# Fitting a helical minibinder to a thiol:disulfide interchange protein

A surface that mixes greasy side chains, charges and exposed backbone poses a chemical problem: a binder must cover the nonpolar parts without leaving polar groups buried and unpaired. Here that surface belonged to a thiol:disulfide interchange protein from Pasteurellaceae, and the binder was an 82-residue helical miniprotein.

Target sequence: MKKILLAFASFFFLSSAQALELQEGKQYIELNQPHSVQTEIIEFFSFSCPHCFNFETKYQIPQKIKADLPKDATFKQYHVDWLGEEMVRAWSLAMILGIEEKVKMPLFEMIIEKRKAPTLDNIRDVFLANGVTAEQFDGGINSFAVTALTNKQITLAKKLGVRATPEFYVNGKYKVNGEGLSRSMDGFIKDYVETVKGLLQK

Starting binder: DDDDFDEFYDDFFRRRGRRNGPYGHVYDTMEYLFELVRDALRDDPDFDRVRRILRRLYQRFLETGDLAYFEEFRRIALRLLR

Co-folded model of the target and the binder:
């Protein structure tokens, strides 16, 4: 009887001790913004951002979040307009066509490794080399749907005051505070994913 | 690869003074765009004039934090890279 009760108490305590306790000002910052209507995660990134590249490759934080995403939640990656509108339009086209995963790494390579200017011609070459036809690119790049999604990305980044990349925003009002996470690589990755998942529940 | 992560952590959070402001990573984008312009105009006789203009906009942004200086810097740089 006492050993069974102590075992249950220890098990309950261990479960409680393993949960990441989210504290405003530590793992996240609460913004003065309304809670979004939909449960959502938005990452702001740039193809010129080496830390964004590391998130995709070394840490795989976006992939780990997507692998266990609740069915009623969305995860979107939005490009800041710091490299100009044409990059944002091209990324919008990739999202509309559903081919983000075909062009994401080639676009990182174009900017970071090859150091090509982020011109529409250079971006187009990347798309055409990665399974997008000239008709799809040229016919889509100035479409109403691409224009609307481009303006949405730019306007939302300004509204939220995005000043660094990568930055993760959850439910329109919680910004992940990477500085408040573990300083070890494995701990940082774990804390980041757990923080996003915990914020989804708020 | 903890050493690579420590470098990432220190670099990403910009614990040095001038880059810890509200637009810290915008400076990195300005430097990147300048490097592209420098490489594109390496042999162009107007490069020194372009460099002075972009440097002045960079310094005004550093002094004021006014995003308008970054936006003008970016506009000039991207036009030159076309």
């Amino acid at each position: 009887m006492k050993k069974i009760l102590l075992a249950f108490a220890s098990f309950f305590f261990l479960s409680s001790a393993q949960a990441l306790e989210l504290q405003e000002g530590k793992q996240y910052i609460e913004l003065n913004q309304p809670h979004s209507v939909q449960t959502e995660i938005i990452e702001f990134f740039s193809f010129s951002c080496p830390h964004c590249f590391n998130f995709e490759t070394k840490y795989q934080i976006p992939q780990k979040i997507k692998a266990d995403l609740p069915k009623d939640a969305t995860f979107k990656q939005y490009h800041v307009d710091w490299l100009g509108e044409e990059m944002v339009r091209a990324w919008s086209l990739a999202m509309i066509l559903g081919i983000e995963e075909k062009v994401k790494m080639p676009l990182f390579e174009m900017i970071i490794e090859k150091r090509k200017a982020p011109t529409l011609d250079n971006i187009r070459d990347v798309f055409l080399a990665n399974g997008v036809t000239a008709e799809q690119f040229d016919g889509g790049i100035n479409s109403f749907a691409v224009t609307a999604l481009t303006n949405k990305q730019i306007t939302l980044a300004k509204k939220l005051g995005v000043r660094a990349t990568p930055e993760f925003y959850v439910n329109g009002k919680y910004k992940v505070n990477g500085e408040g996470l573990s300083r070890s690589m494995d701990g940082f990755i774990k804390d980041y994913v757990e923080t996003v998942k915990g914020l989804l529940q708020k | 690869d903890d050493d690579d992560f420590d470098e990432f952590y220190d670099d990403f959070f910009r614990r040095r003074g001038r880059r810890n402001g509200p637009y810290g990573h915008v400076y990195d984008t300005m430097e990147y765009l300048f490097e592209l312009v420098r490489d594109a105009l390496r042999d162009d006789p107007d490069f020194d004039r372009v460099r002075r203009i972009l440097r002045r906009l960079y310094q005004r942004f550093l002094e004021t934090g006014d995003l308008a200086y970054f936006e003008e810097f970016r506009r000039i740089a991207l036009r030159l890279l076309r």

All structures and outcomes were computed rather than measured, each effect coming from a comparison of modelled interfaces. In each round, a script made replacements in the parent sequence, the best binder up to that point.

## The helical faces around target W82 and H51

Round 1 tested F12L+V26A+Y32H. Binder F12 had rested on target H51 and T165, and V26 on target W82. Y32 had lain against target S48, L83, I111 and R115, hydrogen bonding to the I111 backbone. Predicted binding was far weaker, and the variant had no reliable placement. Every replacement removed nonpolar surface, a plausible shared cause.

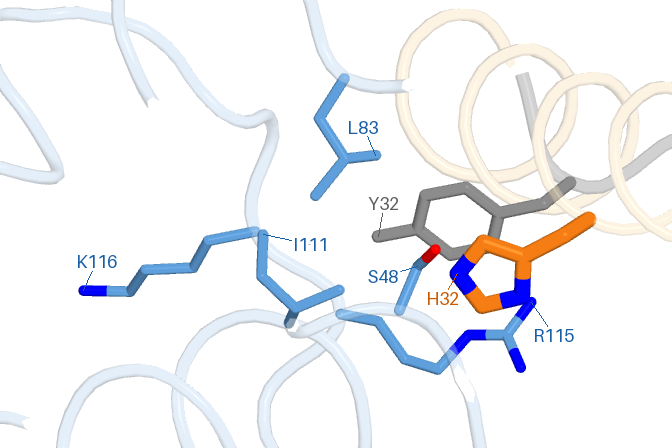
Y32H near target L83, I111 and R115, with the old side chain gray, the new one orange and target residues blue. These views use one predicted model apiece and draw its polar contacts as dashes; the text goes by what most predictions agree on, which may be fewer bonds.

In round 2, H25Q+R74Q altered two neighbors of target W82. Binder H25 also touched target A164 and hydrogen bonded to the T165 backbone, while R74 formed a salt bridge and a backbone hydrogen bond with target D81. The variant ranked about level, so the parent sequence stayed. Q25 preserved the bond to T165, and Q74 bonded to the backbone of D81 and W82, perhaps offsetting the lost salt bridge.

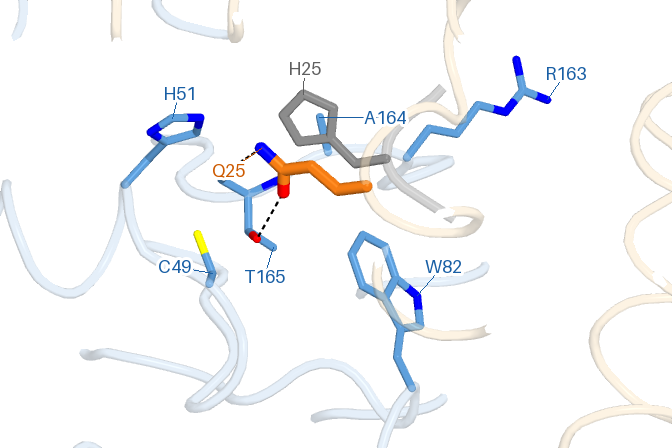
H25Q beside target W82, A164 and T165.

Round 3 combined D4E+F12H+G24L. Binder D4 had paired with target K58, F12 had met H51 and T165, and G24 had only grazed R163. Predicted binding was essentially unchanged, and nothing was carried forward. E4 kept the salt bridge, while L24 found no lasting partner. H12 lay against target H51 and hydrogen bonded to the T165 backbone, suggesting that another flat ring could stand in for phenylalanine.

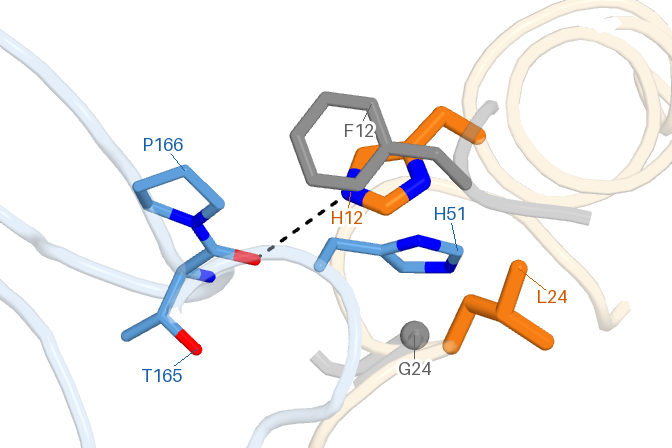
F12H and G24L with target H51, T165 and P166.

Y23P+R74Q followed in round 4, replacing a loop tyrosine that brushed target R163 and the arginine paired with target D81. The calculation showed no real preference, leaving the parent sequence in place. P23 settled against target A164, and Q74 retained the hydrogen bond to the D81 backbone. Again, the salt bridge appeared dispensable.

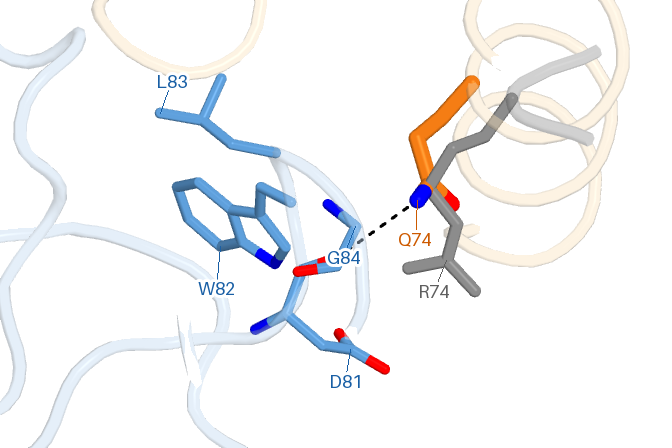
R74Q beside target D81, W82 and L83.

## Helix 1 and the contacts of helix 4

Round 5 introduced F12D+F13K+F70I. These phenylalanines had covered target H51 and T165, G178 and E179, and W82, respectively. The variant scored below the parent sequence and could not be positioned with confidence. Putting charges in place of two contacting rings probably carried a cost, although the loss of F70 may also have mattered.

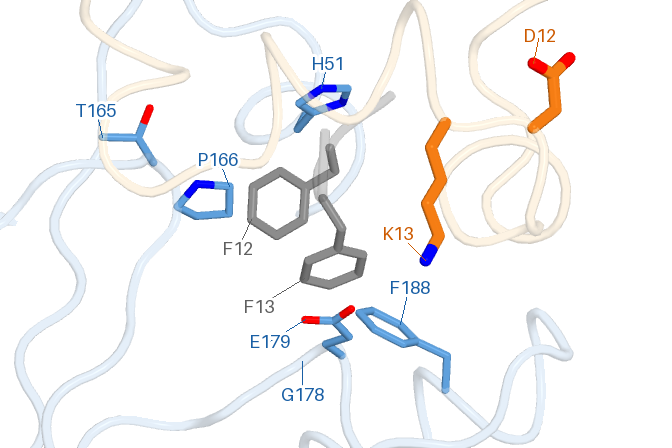
F12D and F13K laid onto the earlier design's pose, near target H51, T165, G178 and E179.

Round 6 made D4W+F5L+F8V. Besides the salt bridge from binder D4 to target K58, this region supplied F5, against target Y59, S184, M185 and F188, and F8, against target H51, F55, Y59 and F188. Predicted binding was weaker. The binder shifted, and none of the new side chains held a contact. Smaller aliphatic groups may have fitted this aromatic patch poorly, but the salt bridge disappeared too.

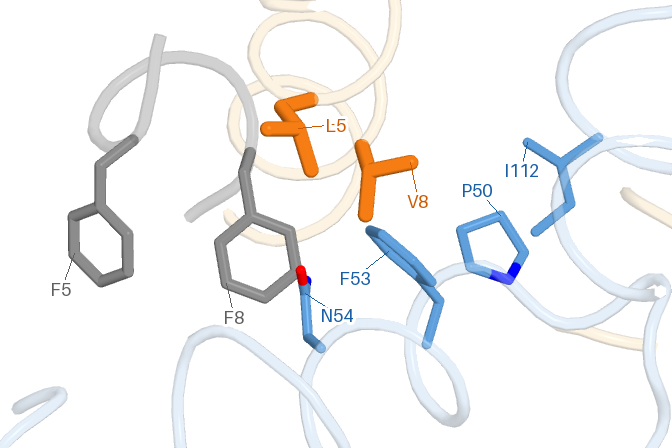
F8V and F5L with the old binder laid onto the new pose, near target P50, F53, N54 and I112.

In round 7, F8L+F12N replaced both of the phenylalanines lying on target H51. This pair was disfavored by the calculation. The binder again moved, leaving L8 and N12 without persistent partners. The rings may jointly have helped seat helix 1.

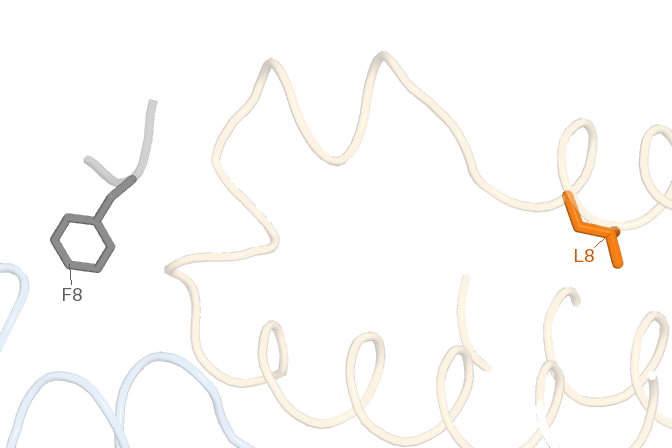
F8L with the old binder laid onto the new pose and no target residue close enough to draw.

Round 8 paired D4L+L81Q, changing the partner of target K58 and a helix 4 leucine that touched target A117. The variant ranked lower, with no dependable binding arrangement. Either the lost charge pair or a polar amide at a nonpolar contact could have been responsible.

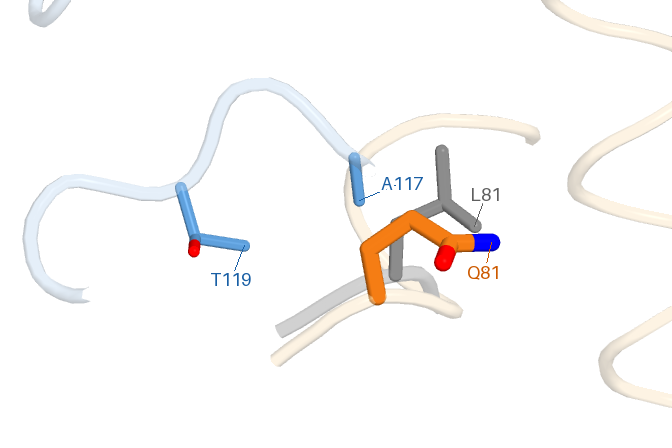
L81Q near target A117 and T119.

Round 9 tried Y9R+F12N+R74Q. Binder Y9 had leaned on target R183 and hydrogen bonded to the E179 backbone, while F12 adjoined H51 and R74 paired with D81. The variant was predicted to bind more weakly, and its placement was uncertain. R74Q had been tolerated twice, whereas F12N had already accompanied a decline, so suspicion fell on position 12 without clearing Y9R.

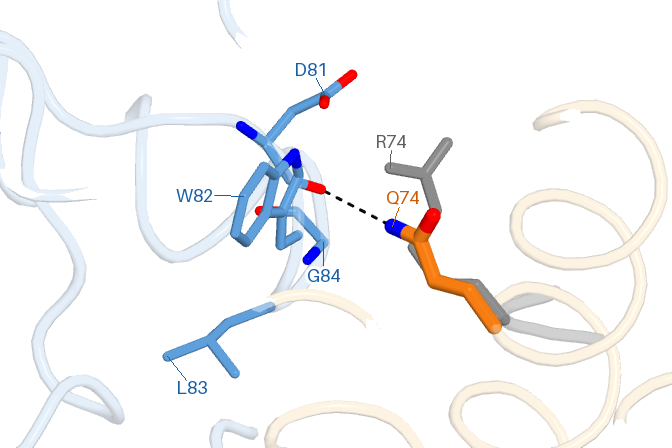
R74Q with target D81, W82, L83 and G84.

## The surroundings of target R163, W82 and A117

Round 10 brought together Y23P+H25Q+V26I. Binder Y23 had skimmed target R163, H25 had bonded to the T165 backbone, and both H25 and V26 had touched W82. Predicted binding was stronger, and this variant became the parent sequence. P23 rested on target R163 and A164, Q25 kept the backbone bond, and I26 lay on W82. Proline may have stiffened the loop while isoleucine added nonpolar surface. The first two replacements had each been neutral alongside R74Q, but V26I was never tested alone, so the gain belonged to the combination.

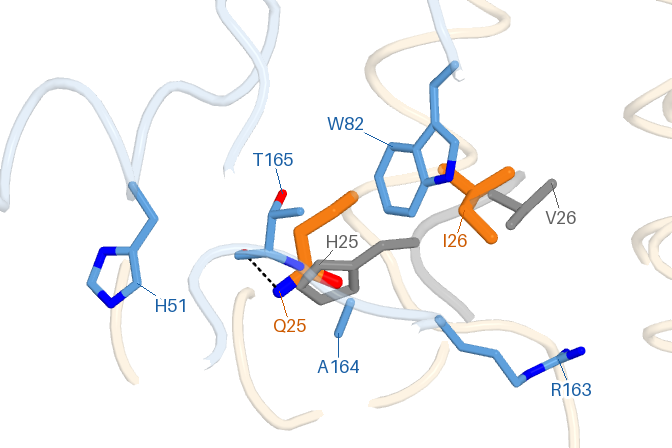
H25Q and V26I among target W82, R163, A164 and T165.

Round 11 applied P23G+I26L+Y32D. Binder P23 had contacted target R163 and A164, and I26 had met W82. Y32 by then lay on target L83, I111, R115 and P118 and bonded to the K116 backbone. The variant scored below its parent. L26 still reached W82, but G23 scarcely met R163, and D32 had no stable contact despite the nearby positive charges. Lost ring packing and a looser loop were both plausible causes.

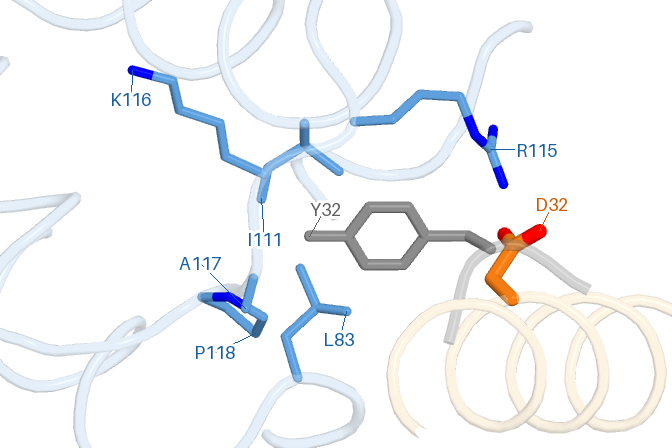
Y32D near target L83, I111, R115 and K116.

In round 12, D2G+I26K changed an aspartate at the fringe of target M185 and the isoleucine on target W82. Predicted binding fell sharply. G2 made no lasting contact. K26 still touched W82 and bonded to the target R163 backbone, but binder Q25 lost its hold on W82. A positive charge between tryptophan and arginine may have been costly despite the added hydrogen bond.

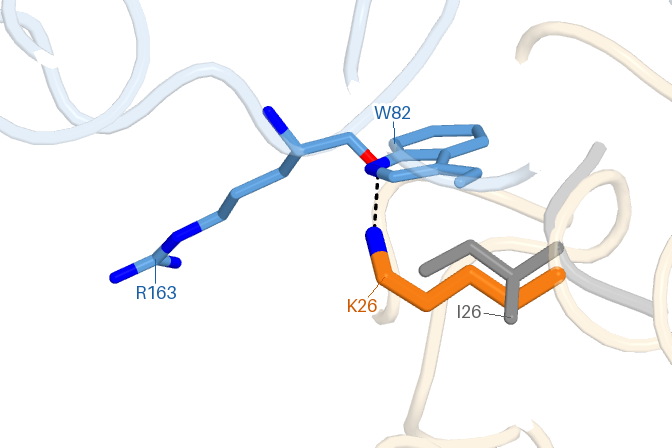
I26K with target W82 and R163.

Round 13 examined L67A+L81W, replacing leucines that touched target R163 and A117, respectively. The calculation strongly disfavored it. A67 no longer reached the target. W81 spanned target A117 and T119, while binder L78 moved from target P118 to L83. The bulky indole may have disturbed the seating of helix 4, though shortening L67 could equally have contributed.

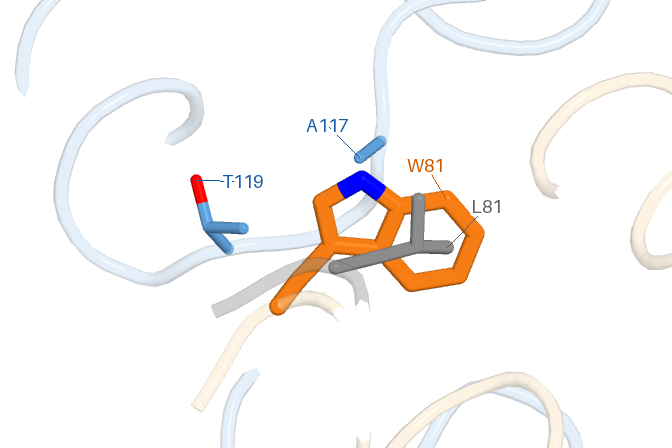
L81W beside target A117 and T119.

## The patch at target L83 and I111 and the flanking contacts

Round 14 tested F8S+I26V+Y32W. In this parent sequence, binder F8 only brushed target H51 and N54, I26 sat on W82, and Y32 occupied the patch at L83 and I111. The variant ranked far lower. S8 held no contact, and V26 stayed on W82. W32 remained in the patch but lacked tyrosine's contacts with target R115 and K116, and binder Y9 and F13 lost packing contacts. An oversized ring at 32 or reduced bulk at the other positions might have unsettled the fit.

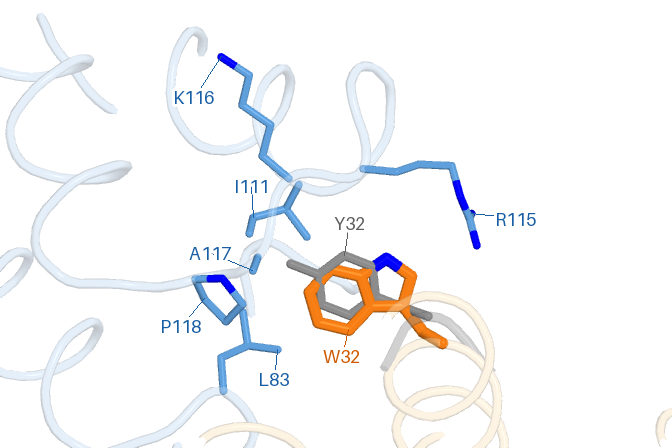
Y32W among target L83, I111, R115 and P118.

Round 15 made F8Y+Y32F, adding a hydroxyl to the ring near target H51 and removing the one bonded near target K116. This variant was predicted to bind more tightly and became the parent sequence. F32 lay against target L83, I111 and R115 without the hydrogen bond to the K116 backbone, while Y8 had no consistent partner. A plain phenyl ring may have suited the patch, but the contacts did not clearly explain the gain.

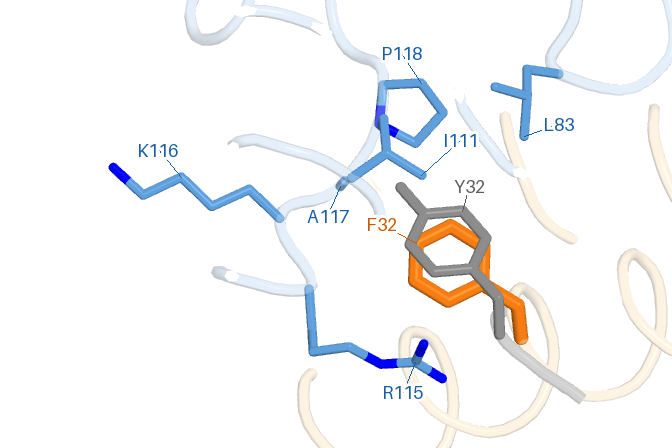
Y32F among target L83, I111, R115 and K116.

Round 16 introduced Y9R+T29V+Y58L. Binder T29 had touched target W82, whereas Y9 by then had no regular target contact, nor did binder Y58. The variant scored above the parent sequence and replaced it. R9 hydrogen bonded to the target L181 backbone and lay along R183 despite their like charges, and binder R16 gained a salt bridge to target E167. V29 offered W82 a methyl group in place of a hydroxyl, while L58 stayed out of contact. Both the polar links and the greasier packing may have helped. Evidently R9 was tolerable here, with F12 intact, unlike in round 9.

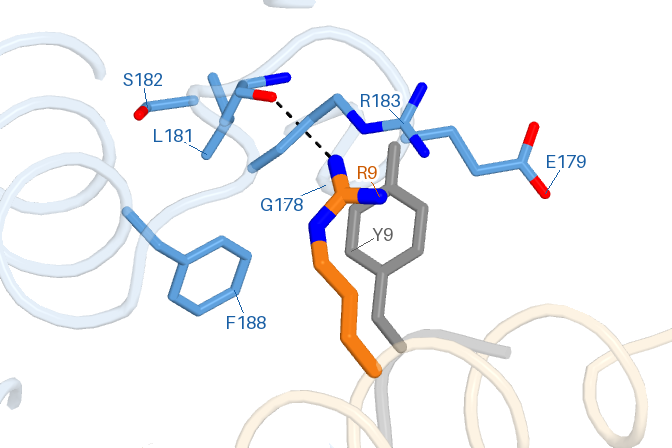
Y9R near target L181, S182 and R183.

In round 17, R16K+F32R+R74N replaced the partner of target E167, the ring on target L83 and I111, and the partner of target D81. Predicted binding was much weaker. K16 paired with target E179 instead, and N74 bonded to the W82 backbone. R32 gave up the nonpolar packing and brought its charge close to target R115, a likely penalty on top of the lost E167 and D81 salt bridges.

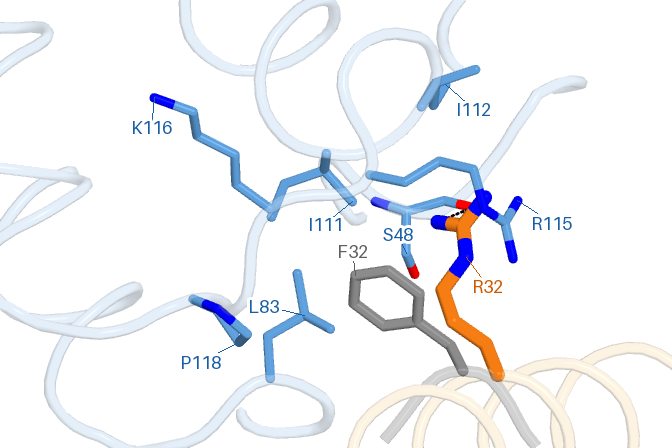
F32R near target L83, I111, R115 and K116.

Round 18 tested Q25L+V29Q. Both old residues touched target W82, and Q25 also hydrogen bonded to the T165 backbone. The variant scored far below the parent sequence. The binder shifted, L25 made only glancing contacts, and binder F5 lost target Y59, S184 and M185. Q29 stayed on W82 and bonded to target S46 and S48, but this apparently did not make up for the lost backbone bond, which leucine's side chain cannot form.

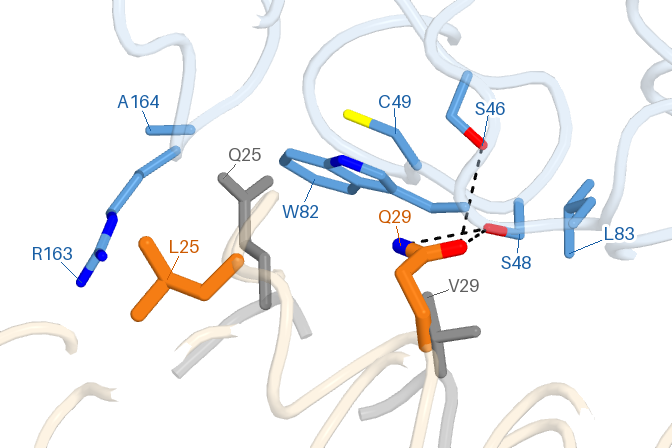
Q25L and V29Q among target S46, S48, W82 and A164.

## The assembled interface

The best design came from round 16 and carried F8Y+Y9R+Y23P+H25Q+V26I+T29V+Y32F+Y58L. It ranked far above the starting binder, and its interface was predicted with confidence.

Final binder: DDDDFDEYRDDFFRRRGRRNGPPGQIYDVMEFLFELVRDALRDDPDFDRVRRILRRLLQRFLETGDLAYFEEFRRIALRLLR

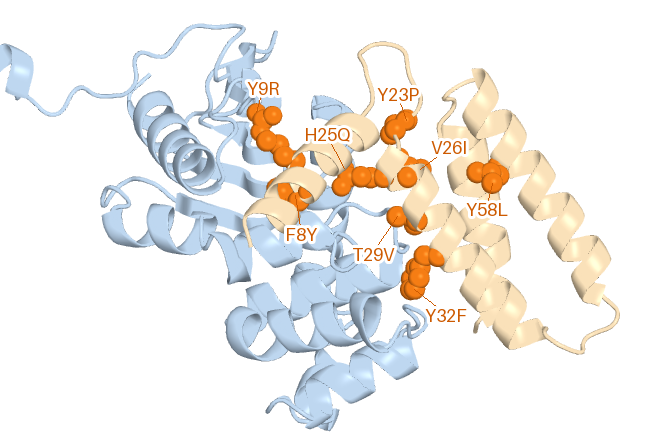
The final complex, with the target pale blue, the binder pale orange and side chains that differ from the start as orange spheres.

## What this target wants from a binder

Because replacements came in groups, these preferences are inferences. The predictions favored nonpolar cover for target W82, supplied by binder I26, V29 and F70, beside a polar residue at 25, glutamine or histidine, that could bond to the target T165 backbone. Proline at 23 suited the loop by target R163. At 32, the best designs placed phenylalanine on target L83, I111 and R115. Tyrosine was workable, but variants bearing histidine, tryptophan or a charged side chain there all ranked lower.

Along helix 1, the calculation favored keeping rings at binder positions 5, 8, 12 and 13, facing the target surface around Y59, F188, H51 and G178. Binder R9 reached the target L181 backbone, an acid at 4 met target K58, and R16 met target E167. On helix 4, the favored designs kept leucines at 67 and 81, while the salt bridge from binder R74 to target D81 appeared negotiable.

The predictions argued against stripping rings from helix 1, putting charge at 26 or 32, and giving up the polar side chain at 25. Extra hydrogen bonds did not rescue variants that disturbed this packing.